# Substitutions in a nanobody against the toxin RelE

The target is the addiction module toxin RelE from Coriobacteriales.

Target sequence: MHSCAVVYSPLALQDLDDIWDYIAVEQDNPAAAERIAEGILARIDLLSSFPESGTPLSSIYPLRSDYRFVVCGNYLAFYRFHQKVYIDRVLHRKRDYLQILLAK

Starting nanobody, numbered sequentially along the chain: EVQLVESGGGLVQAGGSLRLFCAASGFTFGTGRIAWLRQAPGKRREWVALILRGDSTKYADSVKDRFTISRDNAKNTVSLQMNSLKPEDTAIYFCARLFAGRVLLWGQGTQVTVSS

Folding the sequences together gives this model.
């Protein structure tokens, strides 16, 4: 199986920047920001080889959705797989991510 | 969907100037970290210029004082002004969108050729 392209949405890019800024700046902890950011990227990178390895959102909630997610420490990376891996959002696991993902 | 597109490359005489542009498609640069890199024939891709959050800049020693990176968020572009060009500046120039020291998105590159 060839590796699949991983494509970040505009909102996912902003989510990543927000995570880094919160830890590095608001919490004044650039070392932790680096470790957490690298952990997120490393977990997402595995999707290029294993694009269906994430948990389908529909397996947990009674809804129709093509979203999947992977756990990256305290963050969830939400994605869809349609020939490519589309990273739609990277959100803290305690946020109301269903409302965020399903809002228009 | 999201991509970076470089432009402005071409042939220029030594001592001349050239301005490269990197346009973001499908997303906005905002305060993201953007780099220019270059790859000369037979050499490794090397770092050239970097613009950071807050628009501070860093340059490789080989281009310092000759090249200027700048960001124009109104046009959603990053540019590289290259002055006093030398034949050793001949390379394919790439822009890259960074996060946490990694490149998340590469452009396809634009050729710069400096004739003596």
């Amino acid at each position: 199986m060839h590796s699949c392209a991983v494509v970040y949405s505009p909102l996912a890019l902003q989510d990543l920047d927000d995570i880094w800024d919160y830890i590095a700046v608001e919490q004044d902890n650039p070392a932790a920001a680096e470790r957490i950011a690298e952990g997120i990227l490393a977990r997402i990178d595995l999707l290029s080889s294993f694009p269906e390895s994430g948990t389908p959102l529909s397996s947990i909630y009674p809804l129709r959705s093509d979203y999947r997610f992977v756990v990256c420490g305290n963050y969830l990376a939400f994605y869809r797989f349609h020939q490519k891996v589309y990273i739609d959002r990277v959100l803290h696991r305690k946020r109301d991510y269903l409302q965020i993902l399903l809002a228009k | 969907e999201v991509q970076l597109v470089e432009s402005g490359g071409g042939l220029v005489q030594a001592g001349g100037s050239l301005r490269l542009f990197c346009a973001a498609s499908g997303f906005t640069f905002g305060t993201g970290r953007i780099a220019w890199l270059r790859q000369a024939p037979g050499k490794r891709r090397e770092w050239v210029a970097l613009i950071l959050r807050g628009d501070s800049t860093k340059y490789a020693d080989s281009v310092k004082d000759r090249f200027t990176i700048s960001r124009d968020n109104a046009k959603n572009t990053v540019s590289l002004q290259m002055n006093s060009l030398k034949p050793e500046d001949t390379a394919i120039y790439f822009c890259a969108r960074l996060f946490a020291g990694r490149v998340l998105l590469w452009g396809q590159g634009t050729q710069v050729t400096v004739s003596s």

Every structure and binding outcome here comes from computation, and none has been measured.

## CDR3 and the neighbouring loops

The first trial makes L104T in the binder's CDR3, where the leucine rests against target Y8. The predicted consequence for complex formation is a loss. The variant has no reliable placement on the target, so its contacts cannot be read. Threonine is shorter and more polar than leucine, and probably covers this hydrophobic surface poorly.

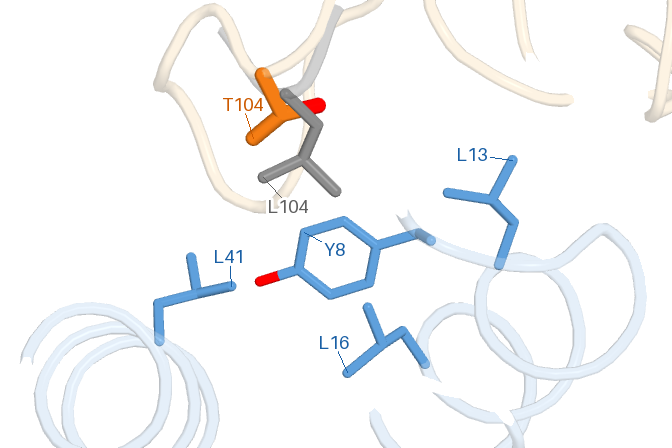
L104T laid onto the earlier design's pose, with the old side chain gray, the new one orange, and target Y8, L13, L16 and L41 blue. The close-ups each come from a single predicted structure, whose polar contacts are dashed; a bond that most other predictions lack is treated as absent in the text.

Next come R53Y and R102N. Binder R53, in CDR2, forms a salt bridge with target D21, while R102, in CDR3, pairs with target E38 and D45 and lies against L41. Introduced together, the substitutions compromise the predicted affinity, and no convincing complex emerges. Removing both arginines from an acidic surface is the likely cost, though their shares cannot be separated here.

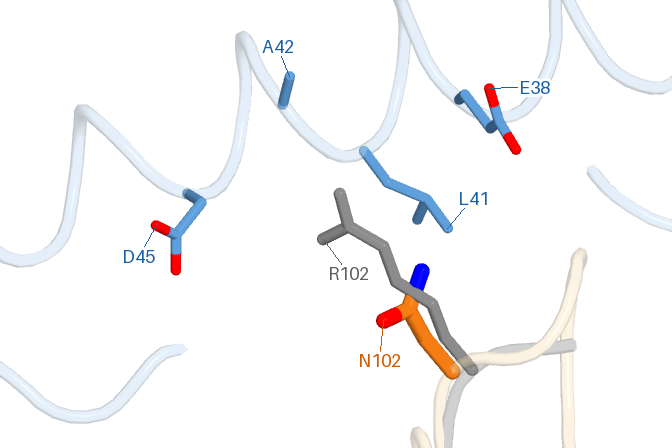
R102N with target E38, L41, A42 and D45.

In CDR1, G32K and R33E replace residues that only graze target D17 and W20, respectively. The resulting nanobody is predicted to bind more loosely than the incumbent, which is still the starting design. Its position on the target is uncertain. Lysine may not fit where glycine did, or glutamate may be unwelcome near so many target carboxylates.

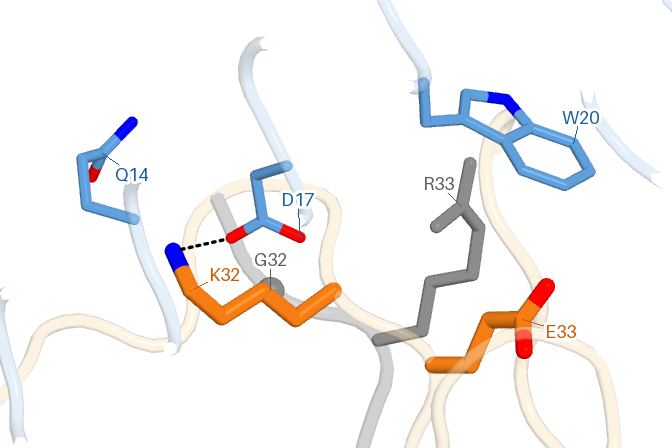
G32K and R33E with target Q14, D17 and W20.

R97N removes the CDR3 arginine that forms a salt bridge with target D17. Relative to the incumbent, this variant is expected to bind worse. It finds no dependable binding mode. The lost charge pair is one possible cause, but the short asparagine may also simply fit this part of the loop badly.

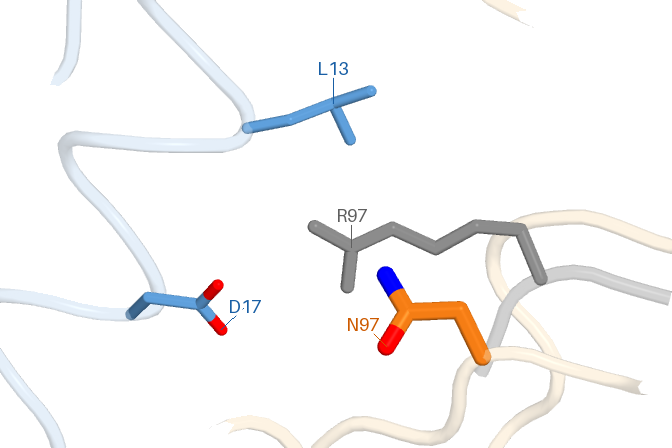
R97N with target L13 and D17.

F27I and F99M exchange aromatic rings for aliphatic chains. Binder F27, in CDR1, covers target P10 and L13, and F99, in CDR3, sits among target L16, W20, A37 and L41. This form performs worse than the incumbent in the prediction, with no well-defined complex. The flat rings plausibly fill these helical surfaces better, although either substitution could be responsible.

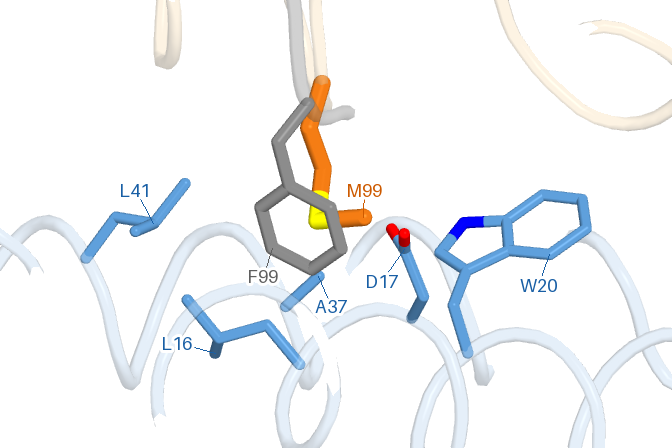
F99M with target L16, D17, W20, A37 and L41.

## CDR2 and the surface around target D21

R53N alone takes away the binder arginine paired with target D21. For complex formation, the computed result is essentially no difference, and the incumbent stays. N53 lies against target W20 instead. The salt bridge therefore seems dispensable, which casts suspicion on R102N in the earlier pair without clearing the bulky tyrosine.

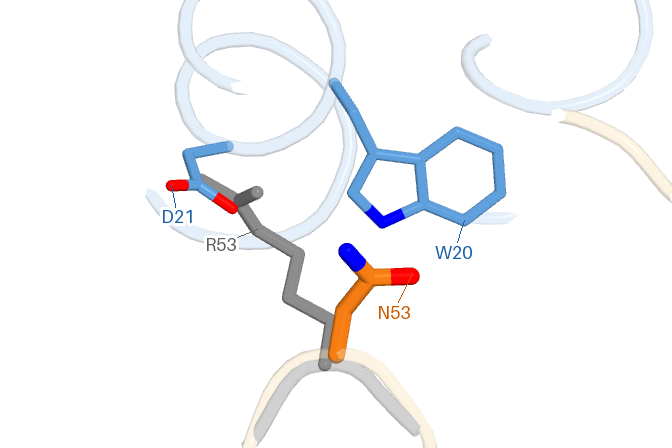
R53N with target W20 and D21, the old binder laid onto the new pose.

R53I removes the same salt bridge, now alongside A100V in CDR3, where the alanine touches target A37. With both introduced, predicted affinity is roughly conserved, and neither is kept. I53 only brushes target D21 and V25, V100 meets target W20 and L41, and binder R102 loses its pairing with target E38. Added hydrophobic contact may be offsetting the lost charge pairs.

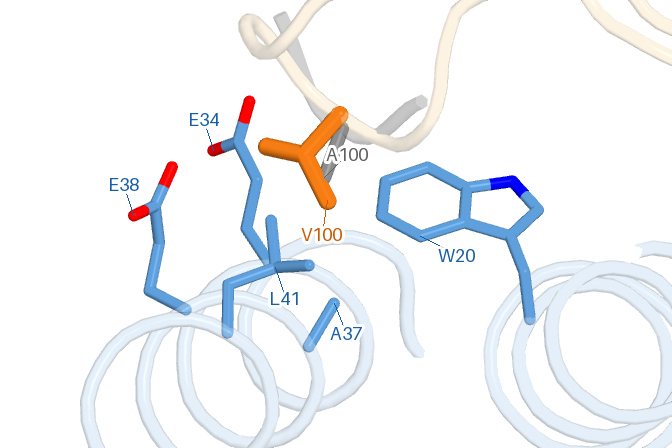
A100V with target W20, E34, A37, E38 and L41.

## The patch around target L16, W20 and L41

The next trial combines G26F, G32K and F99I. The CDR1 glycines skim target P10 and D17, respectively, while binder F99 occupies the patch of target L16, W20, A37 and L41. The result is modelled as a looser binder than the incumbent, with no trustworthy pose. Branched isoleucine may fill the patch poorly, and large side chains in place of glycine could distort CDR1.

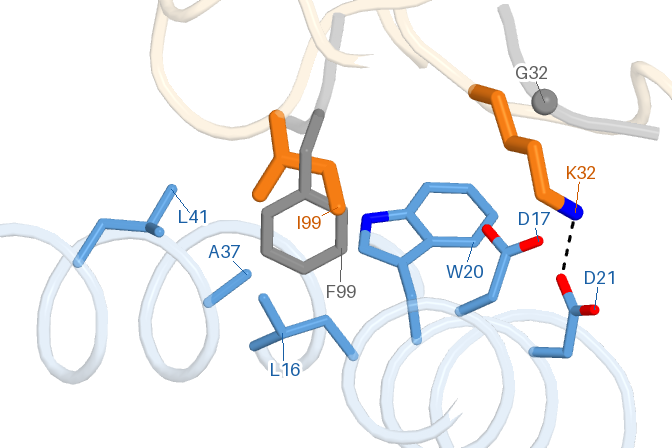
F99I and G32K with target L16, D17, W20, D21, A37 and L41.

F99R changes only the binder ring in that patch. Compared with the incumbent, it is predicted to bind worse, and it cannot be placed with confidence. Here the effect belongs to position 99 alone. Burying a charge among the target's leucines and tryptophan is probably costly, even with acidic residues nearby.

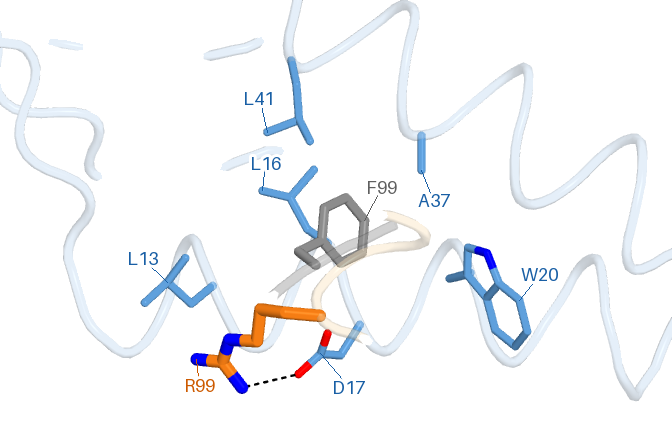
F99R with target L13, L16, D17, W20, A37 and L41.

G32K, F99Y and R102N together alter the glycine near target D17, the ring in the hydrophobic patch, and the arginine bridging target E38 and D45. Against the target, this form is computed to do worse than the incumbent. No credible pose is available to explain why. G32K and R102N have both appeared in losing combinations, so little can be concluded about the tyrosine.

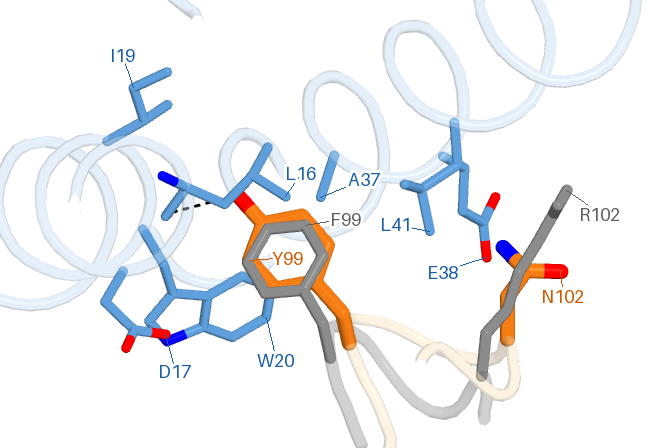
F99Y and R102N with target L16, D17, W20, A37, E38 and L41.

R33Y puts an aromatic ring in CDR1, where the arginine makes glancing contact with target W20. The predicted effect on complex formation is negligible, so the incumbent stands. Y33 touches that tryptophan just as lightly, and binder F27 slips off target L13. The ring apparently gains no useful stacking.

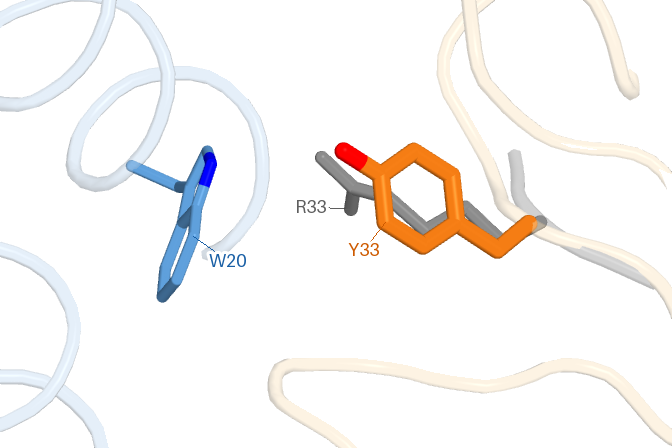
R33Y with target W20.

## Along the CDR3 loop

L98V shortens a CDR3 residue that has no persistent contact with the target. Introduced into the binder, it improves the predicted affinity, and the variant becomes the incumbent. V98 does not engage the target either, and binder F27 loses its contact with target L13, so the contacts do not explain the gain. A beta-branched residue might steady the backbone between binder R97 and F99.

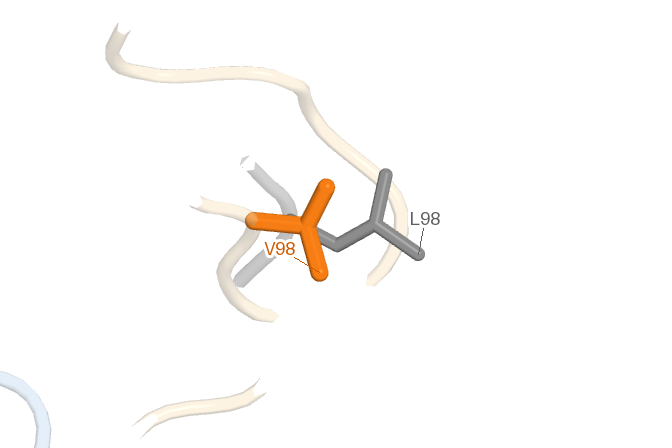
L98V, with no target residue near enough to be drawn.

On that background come A100G, G101R and L104I. In the incumbent, A100 lightly touches target W20, A37 and L41, G101 has no lasting partner, and L104 rests on target Y8 and L13. The resulting nanobody is predicted to bind more tightly, and all three substitutions are carried forward.

R101 now lies along target E34 and forms a salt bridge with it, I104 shifts onto target L41, and G100 grazes target W20 and A37. Binder V2 and F27 pick up target L13, while F99 trades target W20 for I40. The new charge pair is an attractive explanation, and isoleucine preserves the hydrophobicity that threonine gave up, but no single substitution can take the credit.

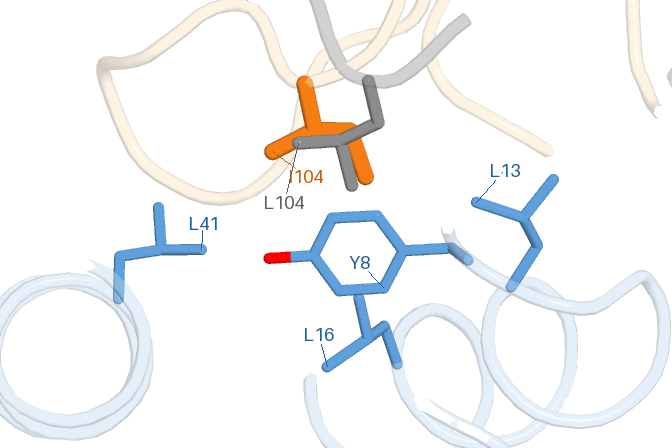
L104I with target Y8, L13, L16 and L41.

T31P, R97I and F99Y follow. Binder T31, in CDR1, just reaches target D21, R97 pairs with target D17, and F99 nestles among target L16, A37, I40 and L41. Relative to the incumbent, the combination is expected to bind worse.

P31 skims target D17 and D21, and I97 has no stable contact. Y99 hydrogen-bonds to the backbone of target L16 and stays in the patch, touching W20 in place of I40. Binder R33 gains a salt bridge with target E34, and R102 meets target A42 but loses its hydrogen bond to the L41 backbone. The gains presumably fail to repay a disengaged position 97, a partly buried hydroxyl or a proline's constraint on CDR1.

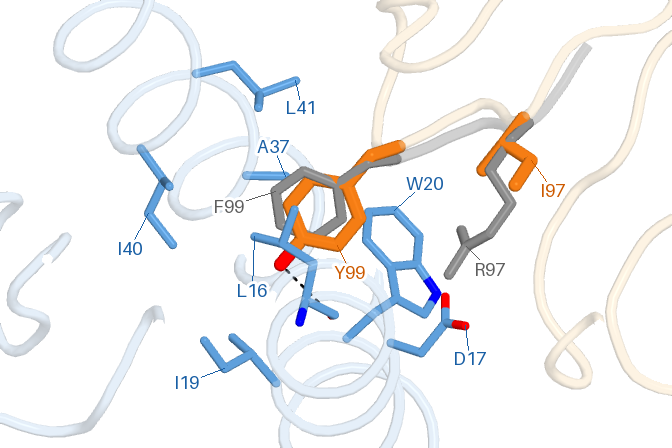
F99Y and R97I with target L16, D17, W20, A37, I40 and L41.

## The target helix from P10 to V25

L52G and R53H both lie in CDR2. Binder L52 makes no sustained target contact, while R53 leans on target D21 and V25 and forms a salt bridge with the aspartate. This form performs better than the incumbent in the prediction and replaces it.

H53 still leans on both residues but lacks the salt bridge, G52 stays out of contact, and binder R97 gains contact with target L13. Glycine may let the loop settle differently, or the compact histidine may suit this spot. The trial does not distinguish the two.

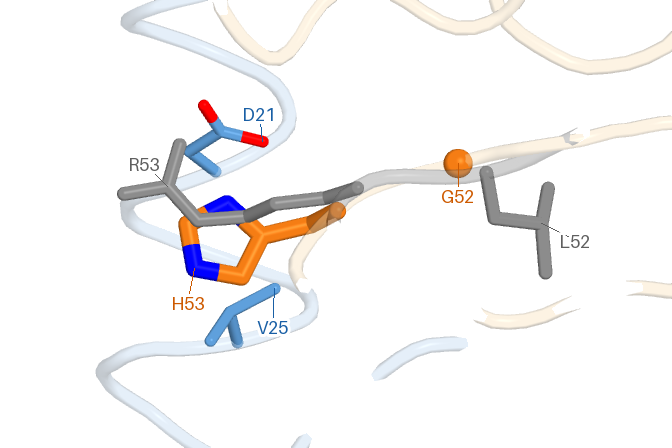
R53H and L52G with target D21 and V25.

G26S and R97E change a CDR1 glycine at the fringe of target P10 and the CDR3 arginine paired with target D17. That arginine also lies against target L13 and hydrogen-bonds to its backbone. The computed consequence for complex formation is no real difference, and the incumbent is retained.

S26 remains marginal, E97 puts a negative charge close to target D17, and binder I104 gains contact with target L13. These contacts do not readily explain why the charge reversal is tolerated. At least on this background the salt bridge appears optional, so charge alone is a doubtful explanation for R97N.

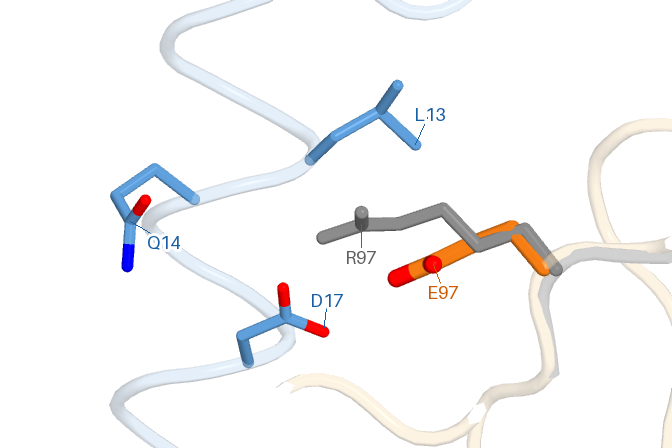
R97E with target L13, Q14 and D17.

## The whole interface

The best design carries L52G, R53H, L98V, A100G, G101R and L104I. It is predicted to bind far better than the starting nanobody, with a confidently modelled interface.

Final sequence: EVQLVESGGGLVQAGGSLRLFCAASGFTFGTGRIAWLRQAPGKRREWVALIGHGDSTKYADSVKDRFTISRDNAKNTVSLQMNSLKPEDTAIYFCARVFGRRVILWGQGTQVTVSS

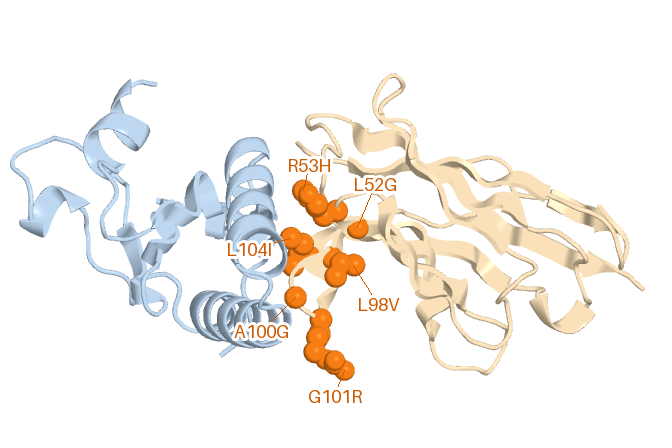
The final complex, with the target pale blue, the binder pale orange, and side chains that differ from the start as orange spheres.

The predictions favor a hydrophobic centre, with binder F99 against target L16, A37, I40 and L41, and an aliphatic residue at 104, here isoleucine on target L41. Binder V2 and F27 extend that surface over target P10 and L13. At the acidic rim they favor designs with arginines, R101 for target E34 and R102 for target E38 and D45, though neither position was tested alone.

Binder R97 engages target L13 and D17, but a positive charge is not clearly required there or at 53, which accepts asparagine, isoleucine or histidine. Residues outside the contact surface matter too, since valine is favored over leucine at binder position 98.

The predictions argue against arginine at binder position 99, threonine at 104 and asparagine at 97. They also disfavor G32K, R102N and the other replacements tried for F99, although that evidence comes only from combinations.